Reshaping a nanobody against a bacterial toxin

Our starting design was a nanobody modelled against a bacterial RelE/ParE family toxin, from a type II toxin-antitoxin system.

Target: MVFIESSRFSDRRRRYLDDDAFRSLQNLILMHPEQGRLIRGGRGLRKIRFAPSGRGKSGAFRVIYYLAVGESIIYLLDLYSKSDKDDLTPDEIKALAALIKP

Starting nanobody: EVQLQASGGGLVQAGGSLRLSCAASGSNFIILGMAWYRQSPGKERELVAKSTSGGITYADSVKGRFTISNDAAKNTVDLQMNSLKPEDTAVYYCNALYALGYDEDPVPSLVWGQGTQVTVSS

Predicted starting complex, target first:
């Protein structure tokens, strides 16, 4: 299983996650790649919450990813905290889904 | 916070069997999945077997010889290892995917147990 990062994801993980936290996120997704909730209208995009060092729900990040089952690839598309925004807009979902043709 | 305790390792002759056990303890948690990994000297840690709601997965090198099983009431996962080979010699680690509380929108967390040595002699 291979991880591929969007530029937005890479920029944000370097700001928000140290190397150990990012490794923990990767291992968490690998444990059960389908655990993320499918996003309505996201054309297979998934959302999972991730709390570094067990900080609980208030300290959690939202991670947007796509599981390419046939290619054994996980696309890491976005990372944000609740203080950044509450939820993705339909236009933001559409833009992220466009990164994962078609 | 959830803690894992692995047990059941030891020394066994080739062709023998061992049963590893991994128990999760803590307050107010639900196990979402558990797995066994191993690490041989000079190699990276590799998946041996995992059990989640998505099903059970085995490494090719252990299929037909190893069996993973859960006991949800005890929050344990066992690895029955049969027909052991010297190549199975490694430190075995369990991990668990869990959630705190009984929330409809849980935040999953991953925790690792301490390693337990398995040595298979010829």
């Amino acid at each position: 299983m291979v991880f591929i990062e969007s530029s937005r994801f890479s920029d944000r993980r370097r700001r928000y996650l140290d190397d150990d936290a990012f490794r923990s996120l990767q291992n968490l997704i690998l444990m059960h790649p389908e655990q993320g909730r499918l996003i309505r209208g996201g054309r297979g995009l998934r959302k999972i919450r991730f709390a570094p060092s067990g900080r609980g729900k208030s300290g959690a990040f939202r991670v947007i990813y796509y599981l390419a089952v046939g290619e054994s690839i996980i696309y890491l598309l976005d990372l944000y905290s609740k203080s950044d925004k509450d939820d993705l807009t339909p236009d933001e979902i559409k833009a992220l889904a466009a990164l994962i043709k078609p | 916070e959830v803690q894992l305790q692995a047990s059941g390792g030891g020394l066994v002759q080739a062709g023998g069997s061992l049963r590893l056990s991994c128990a999760a303890s803590g307050s107010n948690f639900i196990i979402l999945g558990m797995a066994w990994y191993r690490q041989s000297p000079g190699k990276e840690r590799e998946l041996v077997a995992k059990s989640t709601s998505g099903g059970i997965t085995y490494a090719d090198s252990v299929k037909g010889r190893f069996t993973i099983s859960n006991d949800a009431a005890k929050n344990t996962v066992d690895l029955q290892m049969n027909s052991l080979k010297p190549e199975d010699t490694a430190v075995y680690y369990c991990n668990a995917l869990y959630a705190l509380g009984y929330d409809e929108d849980p935040v999953p967390s991953l925790v690792w147990g301490q390693g337990t040595q398995v040595t298979v002699s010829s």

Numbering runs sequentially along each chain, without an antibody scheme. The nanobody gripped a target helix, with its A35, L97 and L110 against M31 and its K50 hydrogen-bonded to the backbone of L30 and M31. CDR2 met the target's H32, while CDR3 ran along the strand around R49 and reached the loop bearing K57. Every structure and binding outcome here was computed, and none was measured.

1. We begin with T52K and G54I in CDR2, where T52 had rested on the target's H32 and G54 had grazed it. Predicted affinity was lower than that of the baseline, our best design so far. No reliable pose emerged. Two larger side chains may have crowded H32, but neither could be blamed individually.

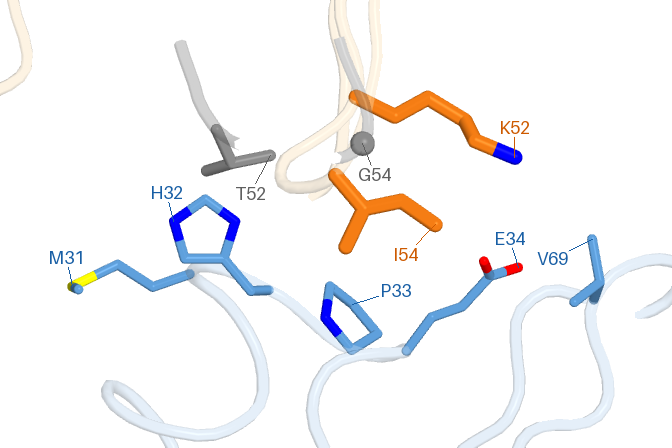
T52K and G54I near the target's M31, H32 and E34, with old side chains gray, new ones orange and target residues blue. These views use one predicted model apiece and draw its polar contacts as dashes; the description keeps to bonds found in a majority of the models.

2. L97M changed a CDR3 leucine lying against the target's L28 and M31. With this mutation, predicted engagement was enhanced. Methionine kept both partners and also reached Q35, probably because its longer, flexible chain followed the surface while remaining hydrophobic. This became the baseline.

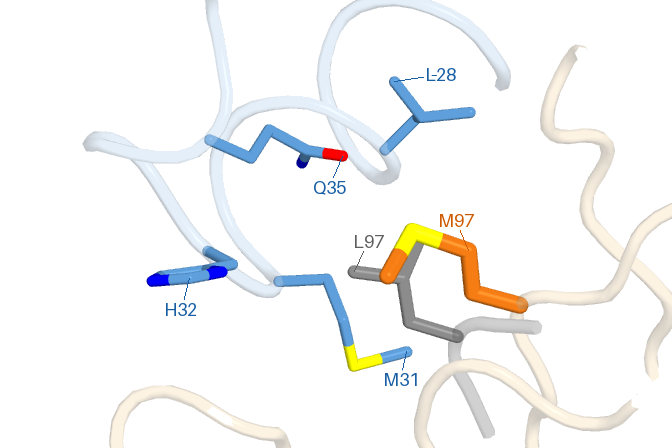
L97M with the target's L28, M31, H32 and Q35.

3. L110R replaced the CDR3 leucine touching S24, N27 and L28 on the target helix. Set against the baseline, the candidate was predicted to bind far more weakly. It found no dependable pose, suggesting that a long, charged side chain suited this patch poorly.

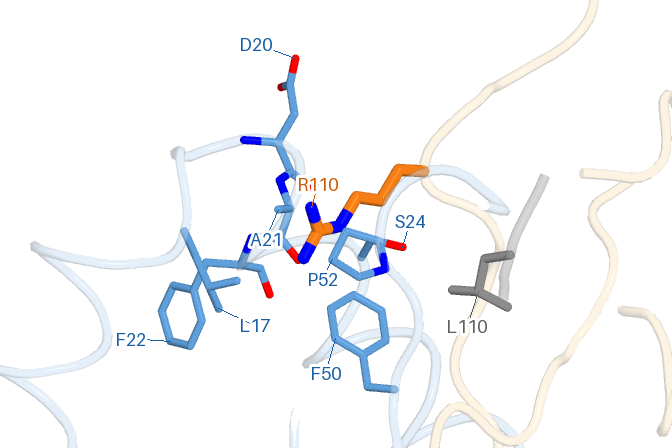
L110R, overlaid on the earlier pose, near the target's A21, S24 and F50.

4. Next came S53D and P108Y. The binder's S53 had brushed the target's H32, while P108 had touched L28 and bonded backbone to backbone with A51. This candidate was expected to surpass the baseline by a wide margin. D53 hydrogen-bonded to H32. Y108 lay against I48 and Q35, hydrogen-bonded to Q35, and paired its backbone with both R49 and A51. Replacing proline frees a backbone NH, which plausibly helped that pairing, although the mutations shared the credit. Both were carried forward.

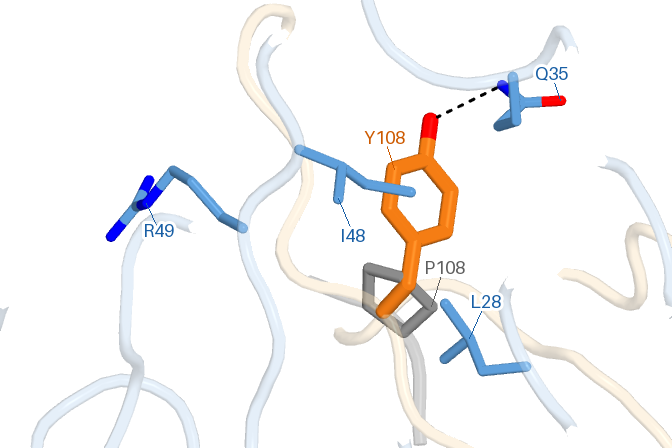
P108Y with the target's L28, Q35, I48 and R49.

5. This candidate combined M34W, M97F and V107D. The binder's M34 had skimmed the target's M31, M97 had covered L28, M31 and Q35, and V107 had nestled among R49, A51, K57 and A60. Affinity appeared much lower in the prediction. W34 and F97 kept their predecessors' partners, whereas D107 formed a salt bridge with R49 but left the others. Putting a charge in valine's snug site was a plausible cause, though not an isolated one.

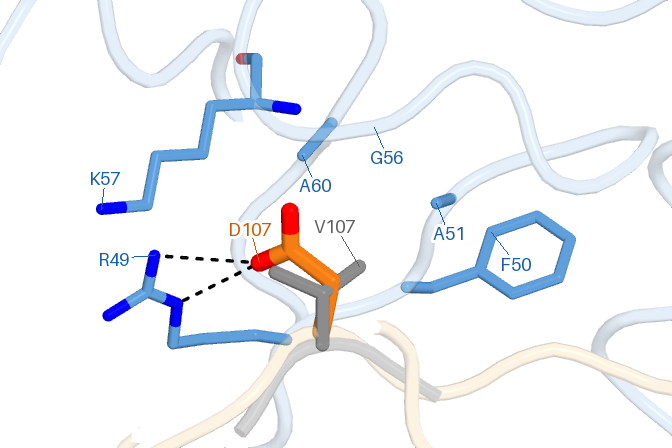
V107D with the target's R49, A51, K57 and A60.

6. We turn to L32G, E104F and Y108R. The binder's L32 had lightly touched the target's H32 and Q35, E104's backbone had bonded to R37, and Y108 had joined Q35 and the strand. With these mutations, modelled engagement was severely impaired. No trustworthy pose remained to show which mattered.

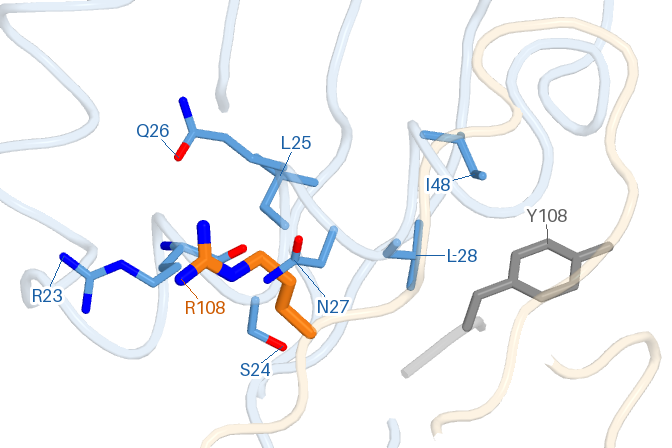
Y108R, overlaid on the earlier pose, near the target's N27, L28 and I48.

7. L110K put lysine where leucine had met the target's N27 and L28. This candidate was computed to bind far more weakly than the baseline. Lysine touched S24 and L28, and the binder's A35 and K50 lost contacts with M31 and L30 respectively. Changing this one leucine seemed to unsettle the grip along the helix.

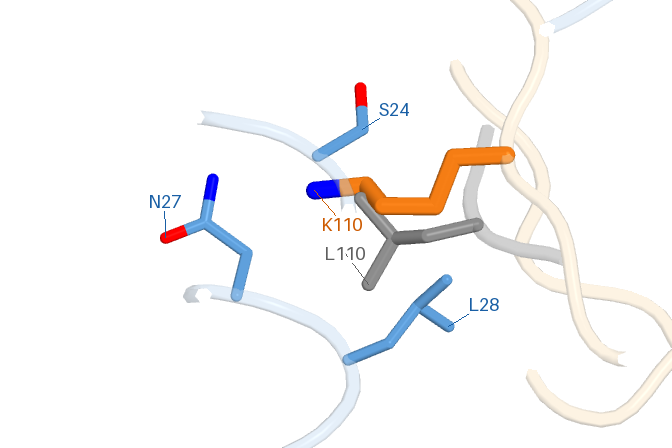
L110K with the target's S24, N27 and L28.

8. V107Q and S109W altered the valine among the target's R49, A51, K57 and A60, and a serine hydrogen-bonded to A51's backbone. The candidate was expected to fall short of the baseline. Q107 hydrogen-bonded to R49 but left K57, and W109 leaned on A51 without serine's bond. The binder's L100 also left G56 and K57, so the added bulk may have displaced CDR3 from that loop.

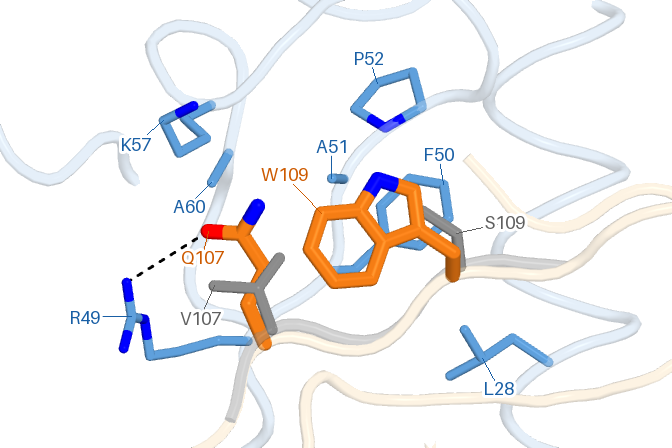
V107Q and S109W with the target's R49, A51 and K57.

9. D105E lengthened a CDR3 acid that had salt bridges with the target's R49 and R62 and a backbone bond to R49. Predicted affinity was about the same. Glutamate retained those interactions, presumably because the flexible arginines accommodated its extra length. The baseline stayed.

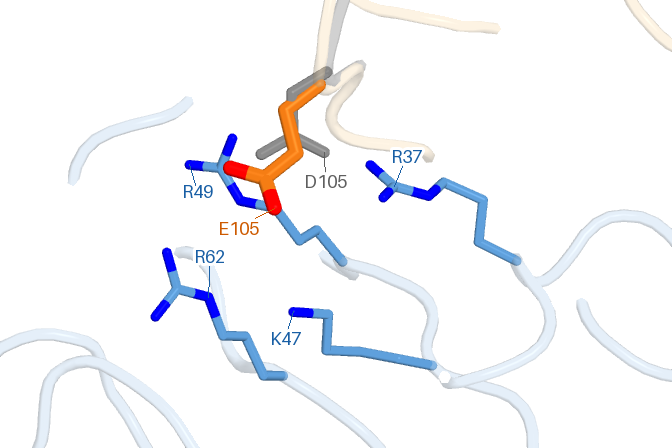
D105E with the target's R37, K47, R49 and R62.

10. K50W and D53Y changed CDR2 residues that had hydrogen-bonded to the target, K50 to the backbone of L30 and M31, and D53 to H32. With both mutations, predicted engagement was greatly impaired. W50 rested on M31 and Y53 on H32, without those bonds. Lysine suits the exposed carbonyls at a helix end, and aromatic packing was probably a poor substitute.

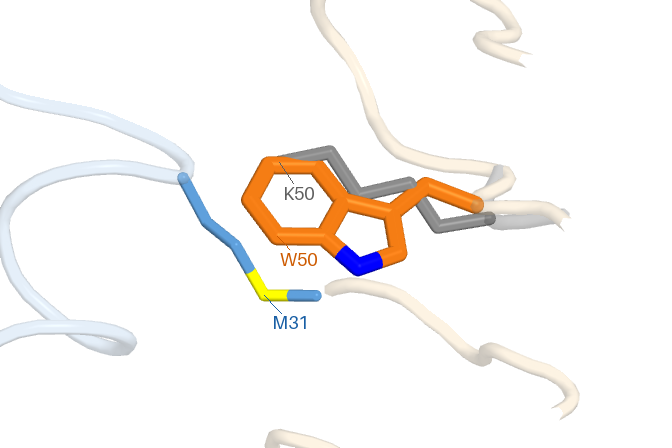
K50W beside the target's M31, with the old binder overlaid on the new pose.

11. Then came G33V, M34V and S109V. The two CDR1 residues had only grazed the target's M31, while S109 had bonded to A51's backbone. This candidate was predicted to bind more weakly than the baseline. V33 gained contact with M31 and H32, but V34 made no lasting contact, and the binder's A35 left M31. V109 had no hydroxyl to offer A51, one possible contributor to the decline.

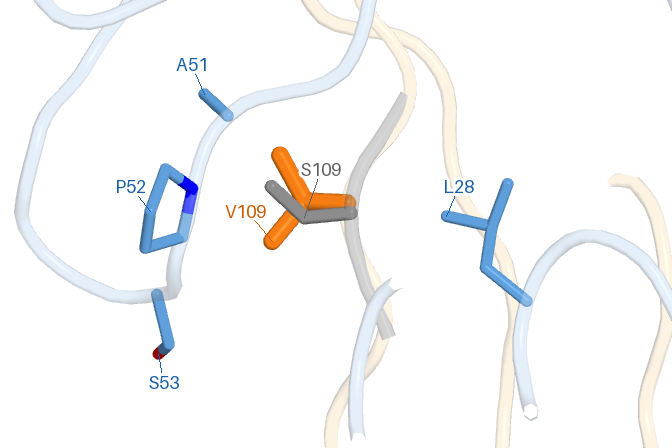
S109V with the target's L28, A51, P52 and S53.

12. G101A, D105P and L110V all fell in CDR3. G101 had brushed the target's K57, D105 had paired with R49 and R62, and L110 had lain on N27 and L28. The candidate was expected to fall far below the baseline. A101 had no stable partner, P105 kept only the backbone bond to R49, and V110 touched only S24. Valine may have been too short to cover L28, though the effects could not be separated.

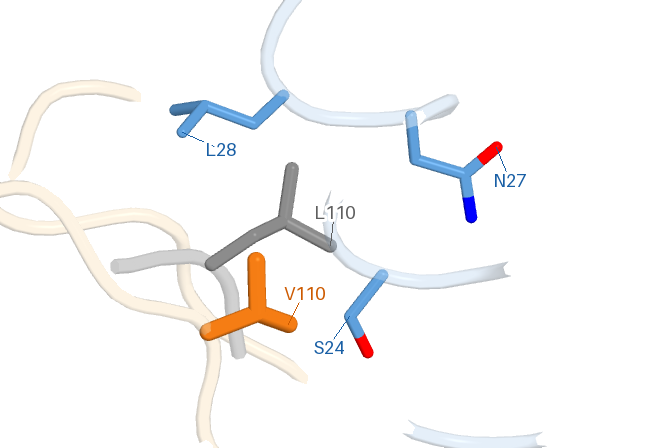
L110V with the target's S24, N27 and L28.

13. This candidate carried G33S, N95H and D103E. The binder's G33 and N95 had skimmed the target's M31, and D103 had formed a salt bridge with K57. Modelled affinity was much lower. S33 still skimmed M31 and E103 kept the bridge, but H95 had no persistent contact. The binder's K50 lost its bonds to the helix and A35 left M31, for reasons the local contacts did not explain.

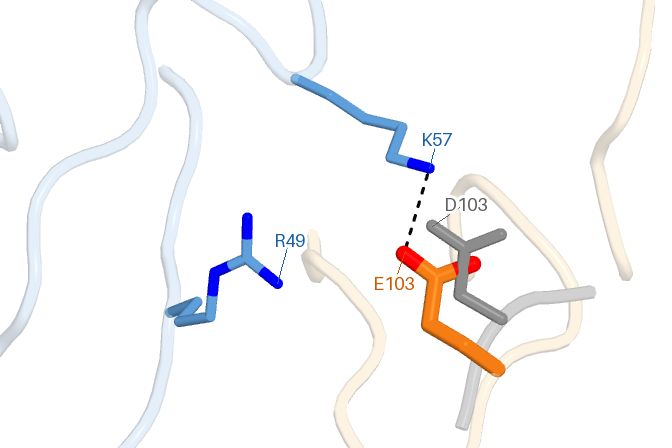
D103E with the target's R49 and K57.

14. L110S placed a small polar residue where leucine had covered the target's N27 and L28. With serine there, predicted engagement was sharply impaired. It hydrogen-bonded to S24 and still touched L28, but left N27. The new bonds apparently could not replace leucine's hydrophobic bulk.

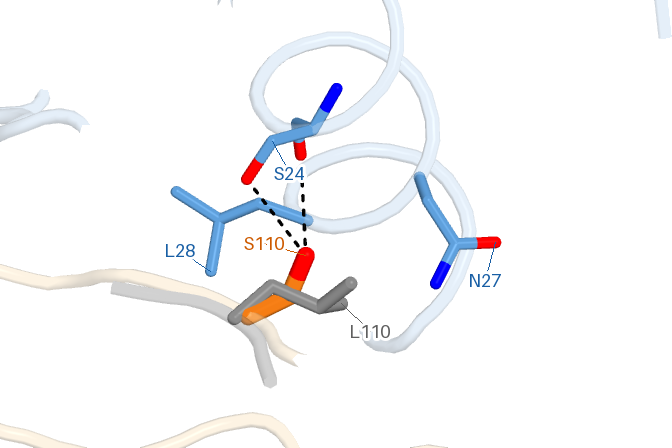
L110S with the target's S24, N27 and L28.

15. Y108R, now alone, replaced the tyrosine that had engaged the target's Q35 and I48 and paired with R49 and A51. Candidate and baseline were predicted to bind about equally. Arginine kept the backbone pairing, the Q35 hydrogen bond and the I48 contact, so the aromatic ring seemed dispensable. Candidate 6 therefore probably suffered from its other mutations or their combination. The baseline kept tyrosine.

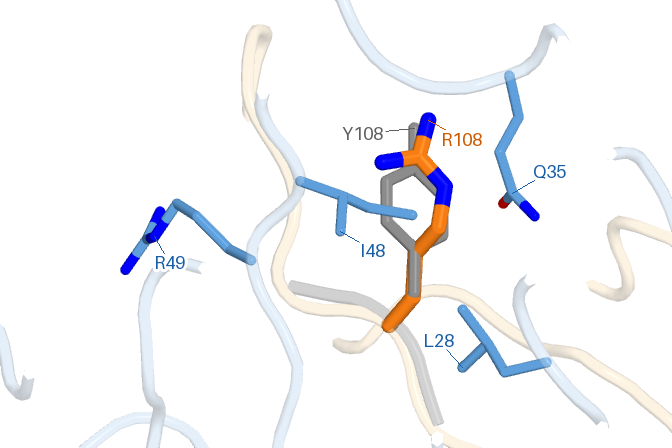
Y108R with the target's L28, Q35, I48 and R49.

16. G54L, D105E and L110I came together. The binder's G54 had grazed the target's H32, D105 had paired with R49 and R62, and L110 had met N27 and L28. This candidate was expected to trail the baseline by a long way. L54 settled on H32, E105 exchanged its arginine salt bridges for one with K47, and I110 touched S24, N27 and L28. Since D105E alone had been neutral, suspicion fell on the other mutations, although the contacts showed no clear fault.

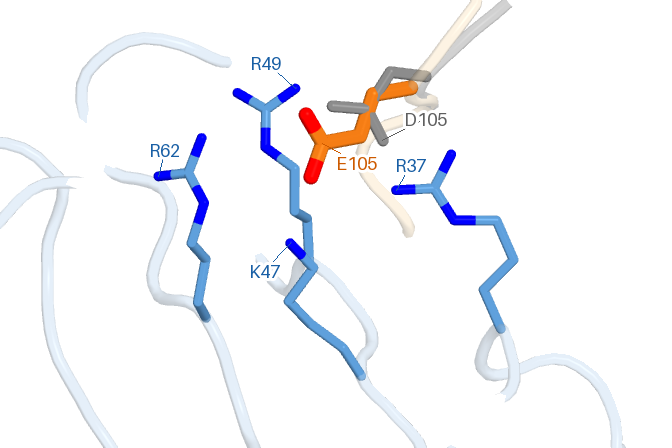
D105E with the target's R37, K47, R49 and R62.

17. L32N, G54E and D105W spanned all three CDRs. The binder's L32 had brushed the target's H32 and Q35, G54 had skimmed H32, and D105 had paired with R49 and R62. Predicted affinity was higher than the baseline's. N32 remained peripheral, and E54 rested on H32 despite the like charge of the target's E34 nearby. W105 gave up the salt bridges but kept the backbone bond and spread across R37, K47, R49 and R62. Tryptophan can lie favorably against such long, cationic side chains, which may explain the gain, though no mutation was isolated. All three were kept.

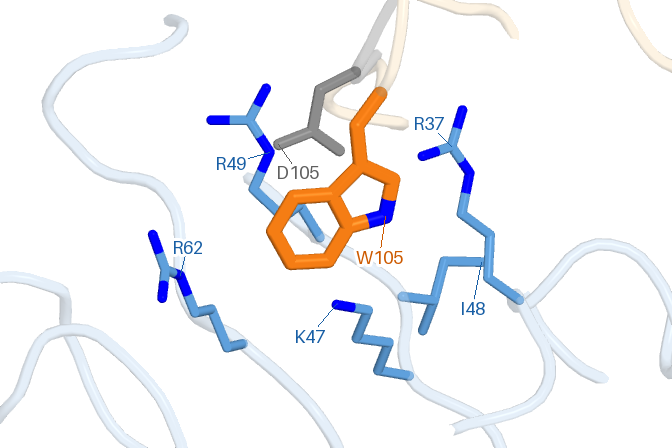
D105W with the target's R37, K47, R49 and R62.

That candidate was the best overall, with a confidently modelled interface and predicted binding far better than the start. It carried L32N, S53D, G54E, L97M, D105W and P108Y.

Final nanobody: EVQLQASGGGLVQAGGSLRLSCAASGSNFIINGMAWYRQSPGKERELVAKSTDEGITYADSVKGRFTISNDAAKNTVDLQMNSLKPEDTAVYYCNAMYALGYDEWPVYSLVWGQGTQVTVSS

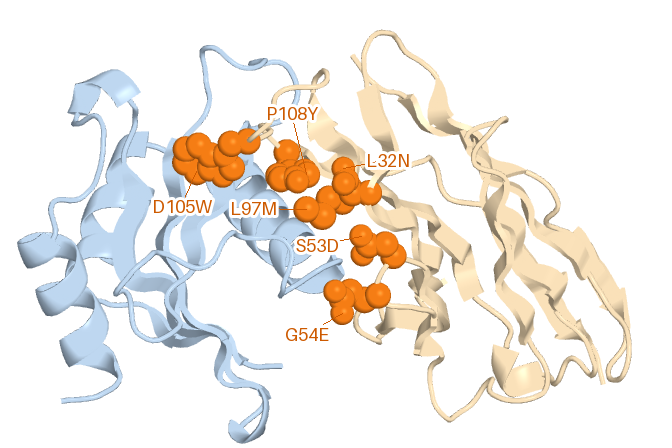
The final complex, with the target pale blue, the binder pale orange and side chains that differ from the start as orange spheres.

So what did this target want? Along its helix, the predictions favored the binder's methionine at 97 over L28 and M31, leucine at 110 against N27 and L28, and lysine at 50 bonding to the backbone. Along its strand, they favored valine at 107, serine at 109, and tyrosine or arginine at 108, with a backbone free to pair. Position 105 accepted either acid against the basic patch, while the best design used tryptophan there, with D53 and E54 beside the target's H32 and D103 opposite K57.

The predictions argued most clearly against charged or small polar replacements for L110. More tentatively, since those mutations came in groups, they discouraged polar residues at 107, losing the hydroxyl at 109, and trading CDR2's hydrogen bonds for aromatic bulk.